Student: The site on this target, the epsilon subunit of bacterial F0F1 ATP synthase, features a tryptophan on a beta strand. How does our nanobody meet it?

The target sequence is: MQLAIWLPHRLLVKAPCQKVMADSTEGAFTLLPRHIDCVARLVPGILLYLQDGQEHLVAVDEGVLVKCGDEVRVATRQAVLGGDLGELRDRIDREFLARDEWERKVRSAAARLESSLVRRFLEFSKTA

The starting nanobody is: QVQLQESGGGLVQAGGSLRLSCAASGTTISGIPMGWYRQAPGKQREWVAGIHFADVTYYADFVKGRFTISRDNAKNTVFLQMNSLKPEDTAVYYCNRIPETDDIDPLPWGKGTQVTVSS

Co-folded model of the target and the binder:
């Protein structure tokens, strides 16, 4: 089985592998060479691949995984190679999830402000 | 031989639109990550947009929402729809395969297509 991990502007990983494990919107899953062809929407998390009896860890952002025959291809906005499991989790929390959380916080704050302004306007309209 | 032929450029006023085409011959580009690049006079060539397998698309920050990359596998062609054009978009536009390494361009570059945006 052949794994390729693509960033938007270059290839990051190209390796023969016996197993790929990743996190999808449908939950964690495992691909073996005889697994049926599939497409999965990846969530930020740890991708593991087995090469020559050794486990390799890659922190991946949101993306798409496609298995077609013996090929497993991943397209993701960001990915980081190496390190131990704890180090990669910290990078996911800092770099991938924190960006989305910040954007959500900004949108939530804007929605609360708009609601507050509307409520104040309605109160003034009643007393007029 | 492998050839890439860009077309669809021209002179347009700011706020206008153009649709670029990149026709490939001598190789099949369906299923291959493809990109659009641009080079302004005196500047280095820069990545603009990419289309990957399963039609996943990415754009450079300066493009946000103005350009759309697509492909037609039957025509062996990649497109770049450019809307709300600005004078800063003036450049020669090229297509190519997104490289497997940072140092190697995978296909011979075409002549490009000139885009000129007047204010």
């Amino acid at each position: 089985m052949q794994l390729a991990i693509w960033l938007p502007h270059r290839l990051l990983v190209k390796a023969p592998c016996q197993k790929v494990m990743a996190d999808s919107t449908e939950g964690a899953f495992t691909l073996l060479p005889r697994h049926i062809d599939c497409v999965a929407r990846l969530v930020p998390g740890i991708l593991l691949y087995l090469q020559d009896g050794q486990e390799h860890l890659v922190a991946v952002d949101e993306g798409v995984l496609v298995k077609c025959g013996d090929e497993v291809r991943v397209a993701t906005r960001q990915a980081v190679l190496g390190g131990d499991l704890g180090e990669l989790r910290d990078r996911i929390d800092r770099e991938f999830l924190a960006r989305d959380e910040w954007e959500r916080k900004v949108r939530s704050a804007a929605a609360r402000l708009e609601s507050s302004l509307v409520r104040r306007f309605l109160e003034f309209s009643k007393t007029a | 031989q492998v050839q890439l032929q860009e077309s669809g450029g021209g002179l347009v006023q700011a706020g206008g639109s153009l649709r670029l085409s990149c026709a490939a011959s001598g190789t099949t580009i369906s299923g291959i990550p493809m990109g659009w690049y641009r080079q302004a006079p005196g500047k280095q060539r820069e990545w603009v947009a990419g289309i990957h397998f399963a039609d996943v698309t990415y754009y450079a920050d300066f493009v946000k929402g103005r350009f759309t990359i697509s492909r037609d596998n039957a025509k062996n062609t990649v497109f770049l729809q450019m809307n709300s054009l600005k004078p800063e978009d003036t450049a020669v536009y090229y297509c190519n395969r997104i490289p497997e390494t940072d140092d190697i361009d995978p296909l011979p570059w075409g002549k490009g297509t000139q885009v000129t945006v007047s204010s």

Tutor: That tryptophan is W6, numbering each chain sequentially with no antibody scheme. The binder reaches it with P33 in CDR1, H52 and F53 in CDR2, and E100 in CDR3. All structures and binding outcomes here come from computation, and none is measured. Each step alters the best design so far, the parent.

Student: What happens with the binder swaps F53Y and P99Y?

Tutor: They are predicted to destabilize the complex greatly. In the parent, F53 rests against target W6, V66, R73, V74 and A75, while P99 makes a backbone hydrogen bond with target L11. The variant has no reliable pose, so either the added hydroxyl or the loss of proline's rigidity could be responsible.

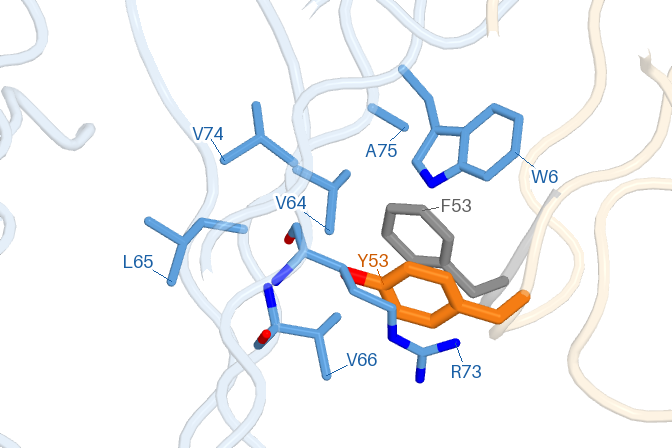
F53Y near target W6, V66 and R73, with the old side chain gray, the new one orange and target residues blue. Each close-up shows one of several predicted models, with close polar atoms joined by dashes; only those that persist from model to model count as bonds in the text.

Student: What about I98V in CDR3?

Tutor: This swap is predicted to stabilize the complex and is carried forward. Isoleucine touches only target H9, whereas valine meets W6, H9 and R10, although binder D102 loses its salt bridge to R10. The shorter side chain may let the loop settle closer.

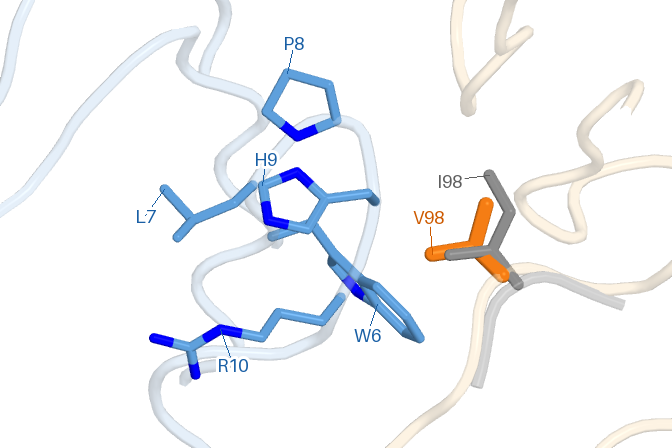
I98V beside target W6, H9 and R10.

Student: And Y59S with V98I?

Tutor: The pair is predicted to destabilize the complex, so the parent stays. Isoleucine keeps target W6 and H9 but loses R10, while binder H52 gains W6. Position 59 in CDR2 has no lasting target contact either way. Undoing the previous swap plausibly explains the decline, though serine may contribute.

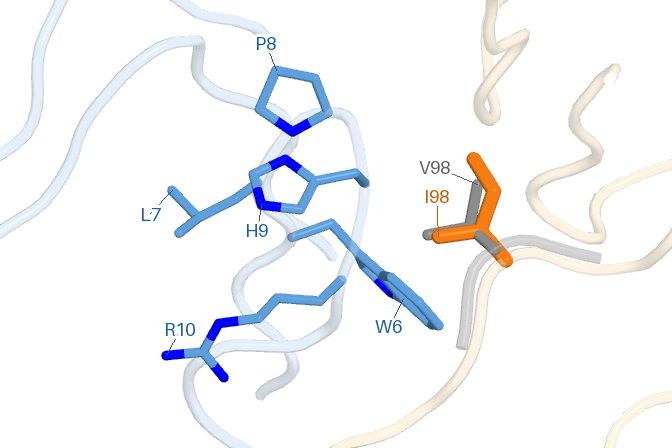
V98I with target W6, H9 and R10.

Student: How does H52F fare?

Tutor: It is predicted to leave stability about the same and is not kept. Histidine touches target P8 and hydrogen-bonds to its backbone. Phenylalanine cannot make that bond, but lies against W6, L7, P8 and A75, so broader packing may offset the loss.

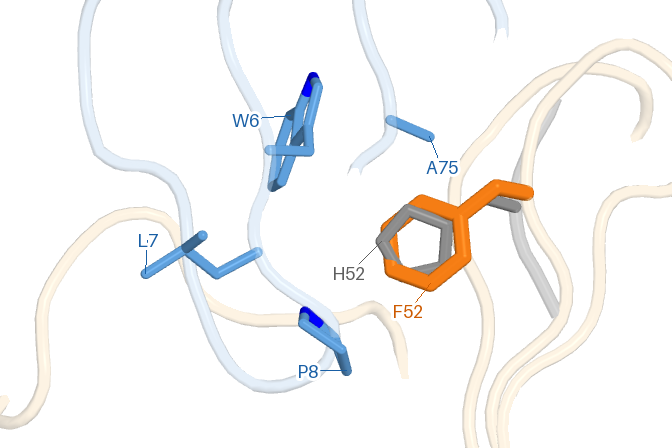
H52F among target W6, L7, P8 and A75.

Student: What do F53A and V98I do together?

Tutor: They are predicted to destabilize the complex severely, leaving no dependable pose. Alanine lacks the ring that spans target W6, V66 and R73 through A75. Since V98I merely restores the starting residue beside target H9, suspicion falls mainly on F53A.

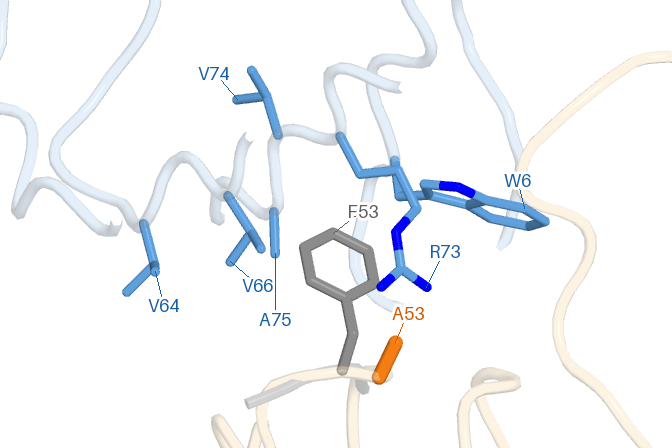
F53A facing target W6, V66 and R73 through A75.

Student: And P33A by itself?

Tutor: That is predicted to destabilize the complex sharply. Proline sits against target W6, and with alanine the binder cannot be placed with confidence. Proline rings stack well on aromatic faces and restrict the backbone, so the swap may cost both packing and CDR1 shape.

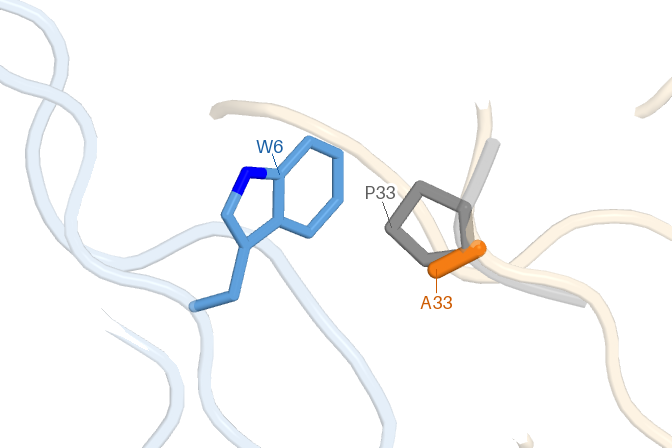
P33A next to target W6.

Student: What comes of combining G31S, H52F, A54S and E100N?

Tutor: This step is predicted to destabilize the complex greatly, and its pose is uncertain. In the parent, G31's backbone bonds to target R73, H52 bonds to target P8, and A54 grazes target V64 and V66. Binder E100 touches target W6 and L11 and forms a salt bridge with K14, which neutral asparagine cannot do. H52F alone is neutral, but the cause cannot be narrowed to one swap.

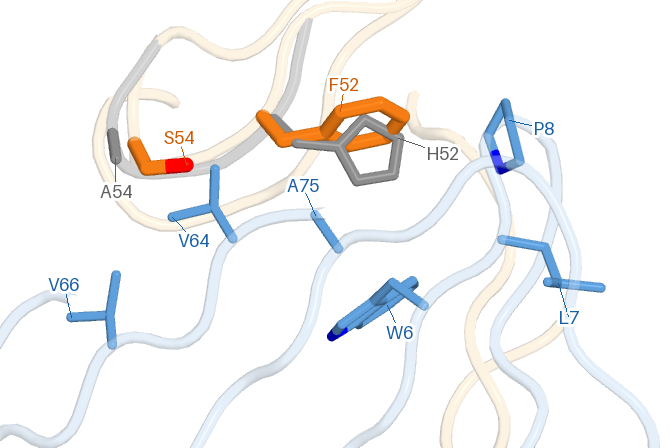
H52F and A54S near target W6, P8, V64 and V66.

Student: What does F53A do alone?

Tutor: It is predicted to destabilize the complex heavily, with no trustworthy pose. Here the loss belongs to one swap. A methyl group probably cannot cover the largely nonpolar patch that phenylalanine occupies around target W6, V66 and A75.

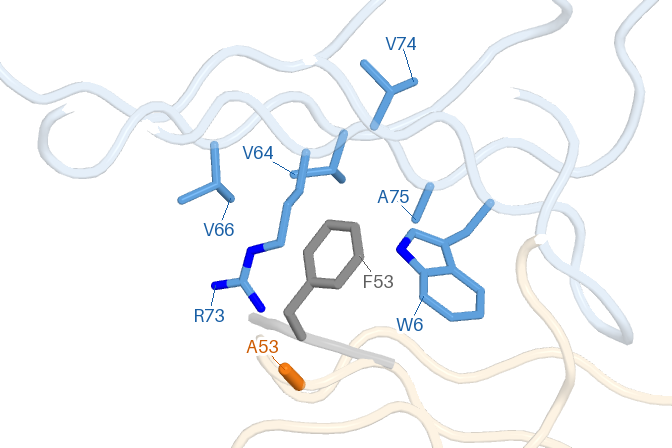
F53A with target W6, V66, R73 and A75.

Student: How about G31N, H52F, A54L and Y59S?

Tutor: Together they are predicted to stabilize the complex, and all four enter the parent. N31 gives up the backbone bond to target R73, and F52 packs against target W6 and P8 without histidine's bond. L54 brushes target V39 and V64, where alanine brushed V64 and V66, and S59 makes no steady contact. Binder F53 also trades target W6 for V64. A more hydrophobic CDR2 may suit this surface, but no single swap earns the credit.

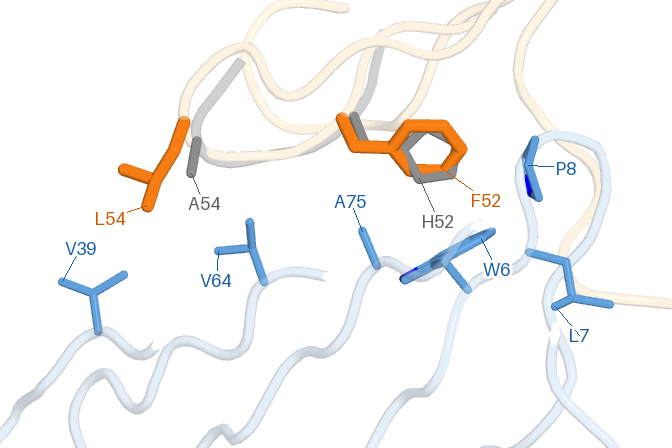
H52F and A54L beside target W6, P8, V39 and V64.

Student: What follows from F52H, F53P, L54A and V98H?

Tutor: The set is predicted to destabilize the complex greatly, and no clear pose emerges. It alters the binder's packing on target W6 and P8 at 52, the V39 contact at 54, and the W6, H9 and R10 contacts at 98. Losing the aromatic ring at 53 could be enough, judging from F53A.

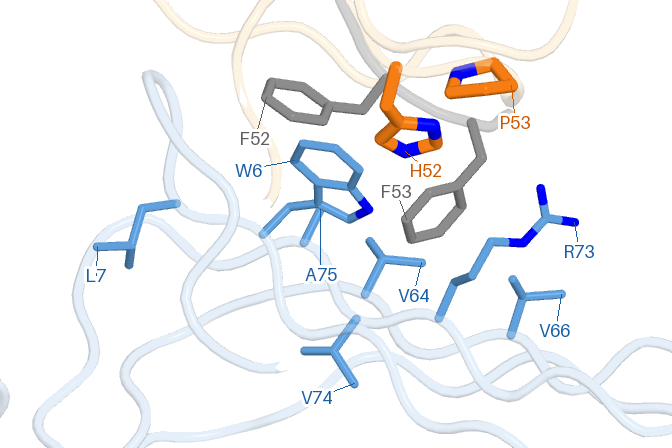
F53P and F52H near target W6, V66 and A75.

Student: Suppose we take P33L, F52L, V98L and P99L?

Tutor: These leucines are predicted to destabilize the complex severely. The parent's P33, F52 and V98 all touch target W6, and P99 pairs with the backbone of target L11. The variant's contacts are unresolved, but since leucine is also nonpolar, shape or loop rigidity seems to matter.

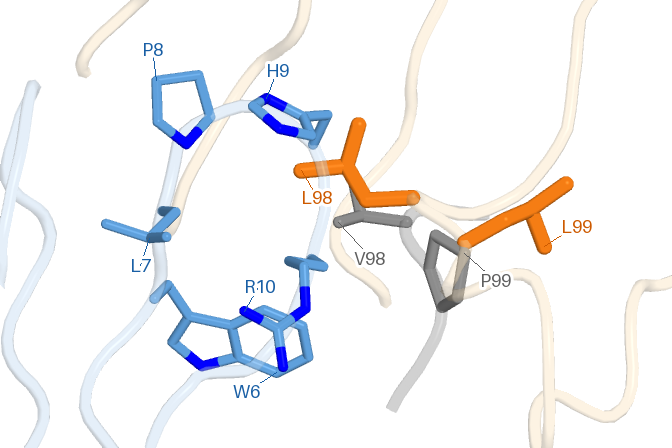
V98L and P99L alongside target W6 through R10.

Student: And P33T, F53L, V56E and Y58N?

Tutor: They are predicted to destabilize the complex by a wide margin, with no reliable placement. Three binder rings disappear: P33 on target W6, F53 on the strands, and Y58, which meets target P8 and A75 through R77 and bonds to the A75 and T76 backbone. V56E also introduces a charge where valine touches target V64. Any of these could hurt.

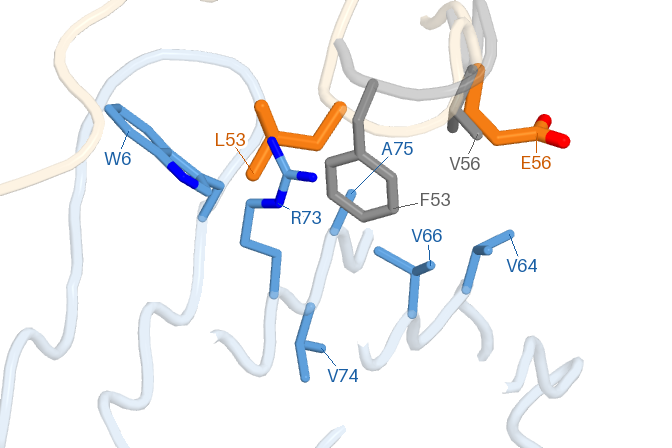
F53L and V56E by target V64, V66 and R73.

Student: What about F52V with F53W?

Tutor: That pair is predicted to destabilize the complex strongly, leaving the pose in doubt. Valine may fall short of target W6 and P8, or tryptophan may be too bulky for the patch around target V66 and A75. This step cannot separate those possibilities.

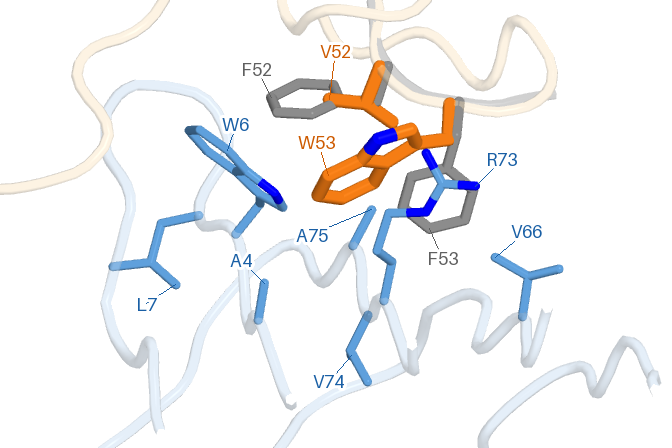
F53W and F52V near target W6, V66 and A75.

Student: How does P33S do?

Tutor: Serine is predicted to destabilize the complex greatly and yields no convincing pose. Both a small polar and a small nonpolar replacement now fare badly, suggesting that proline's own ring matters, through its fit on target W6 or its hold on the backbone.

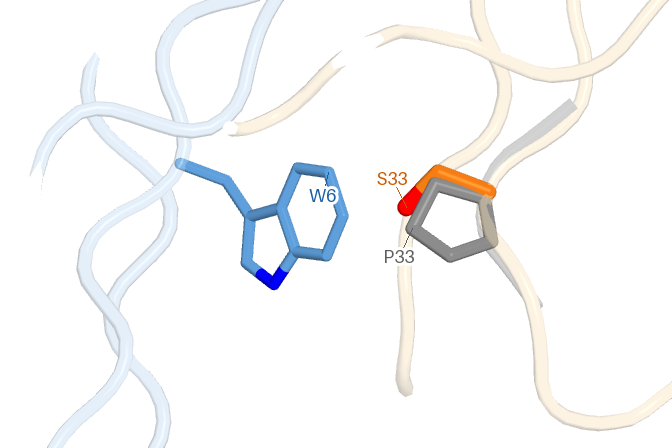
P33S beside target W6.

Student: What is the result of F53Y, L54N, V56F and Y58W?

Tutor: The combination is predicted to destabilize the complex drastically. It enlarges three side chains that meet target V64, V66, P8 and R73 through R77, and makes position 54 polar near target V39 and V64. Crowding is plausible, but there is no dependable pose to confirm it.

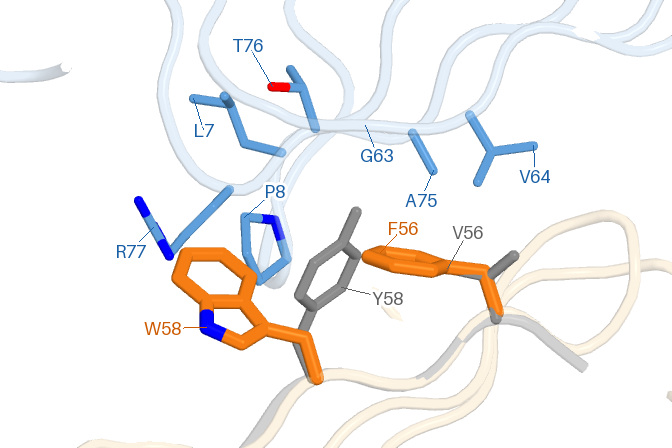
Y58W and V56F with target P8, V64, T76 and R77.

Student: And Y58F with V98I?

Tutor: These swaps are predicted to stabilize the complex, and both are kept. F58 retains target P8, A75, T76 and R77 while losing tyrosine's hydrogen bonds. I98 touches target W6, H9 and R10, just as valine does. Those contacts don't explain the gain, and neither swap is isolated in this parent.

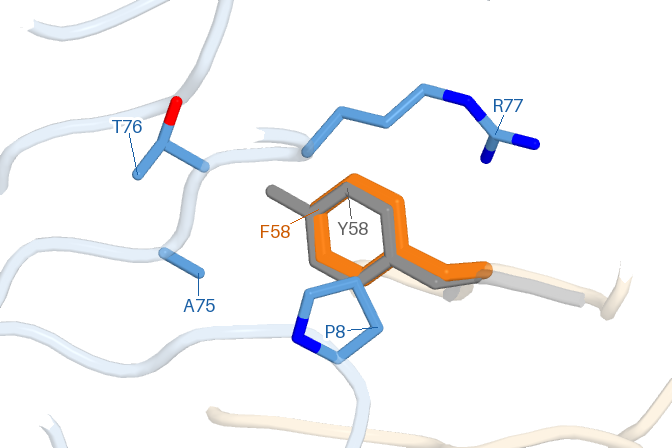
Y58F against target P8, A75, T76 and R77.

Student: What does L54Y do?

Tutor: It is predicted to destabilize the complex, so leucine stays. In the current parent, L54 reaches target V66 and the helix residues L117, R120, F121 and F124. Tyrosine keeps only V66, and binder F53 loses target V64. Branched leucine probably fits between strand and helix better than a long, flat ring with a polar tip.

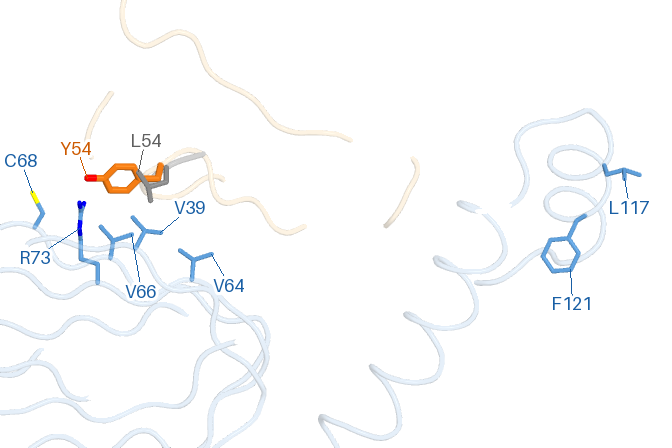
L54Y among target V64, V66, L117 and F121.

Student: What about F53Q, L54I, D55E and T101D?

Tutor: This step is predicted to destabilize the complex greatly, with no credible pose. Glutamine puts a polar group where F53 covers the target strands, and aspartate adds a charge where T101 touches target L11 and L12. The other swaps reshape binder residues that meet the helix around target R120. Polarity on nonpolar surfaces is a reasonable suspect, though unproven.

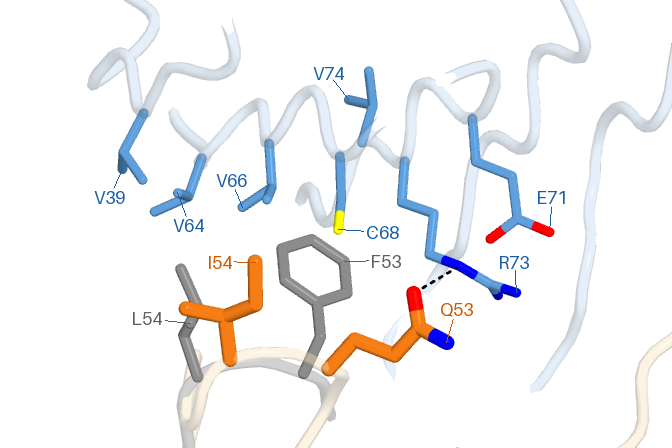
L54I and F53Q near target V39, V64, V66 and R73.

Student: Which design is best overall?

Tutor: The parent produced by Y58F and V98I, whose complex is predicted to be far more stable than the starting one. It carries G31N, H52F, A54L, Y58F and Y59S, with position 98 back at isoleucine, and its interface is modelled with confidence.

Its sequence is: QVQLQESGGGLVQAGGSLRLSCAASGTTISNIPMGWYRQAPGKQREWVAGIFFLDVTFSADFVKGRFTISRDNAKNTVFLQMNSLKPEDTAVYYCNRIPETDDIDPLPWGKGTQVTVSS

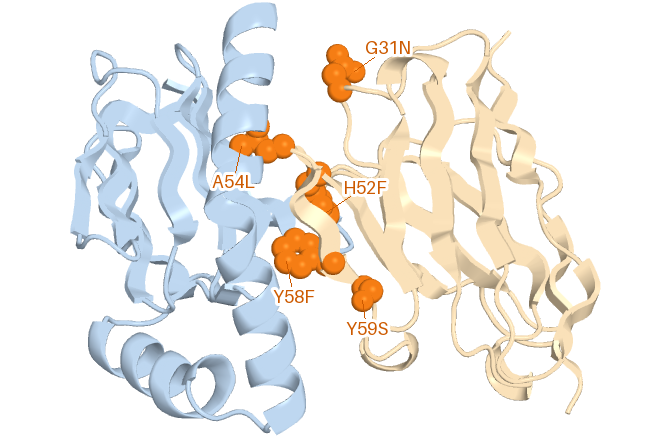
The whole final complex, with the target pale blue, the binder pale orange and side chains that differ from the start as orange spheres.

Student: So what does this target want from a binder?

Tutor: The predictions favor closely fitted nonpolar side chains. Single swaps give the clearest support to proline at 33 against target W6, phenylalanine at 53 across target V64, V66 and R73 through A75, and leucine at 54 between target V66 and the helix.

With less direct evidence, they favor phenylalanines at 52 and 58 around target P8, and valine or isoleucine at 98, depending on the rest of the binder. The best design also keeps V56 on target V64, P99's backbone bond to target L11, E100's salt bridge to target K14, and T101 on target L11 and L12, though none is tested alone.

The predictions argue against alanine or serine at 33, alanine at 53 and tyrosine at 54. Larger or more polar residues at 53 and 56 also look risky, although they appear only alongside other swaps.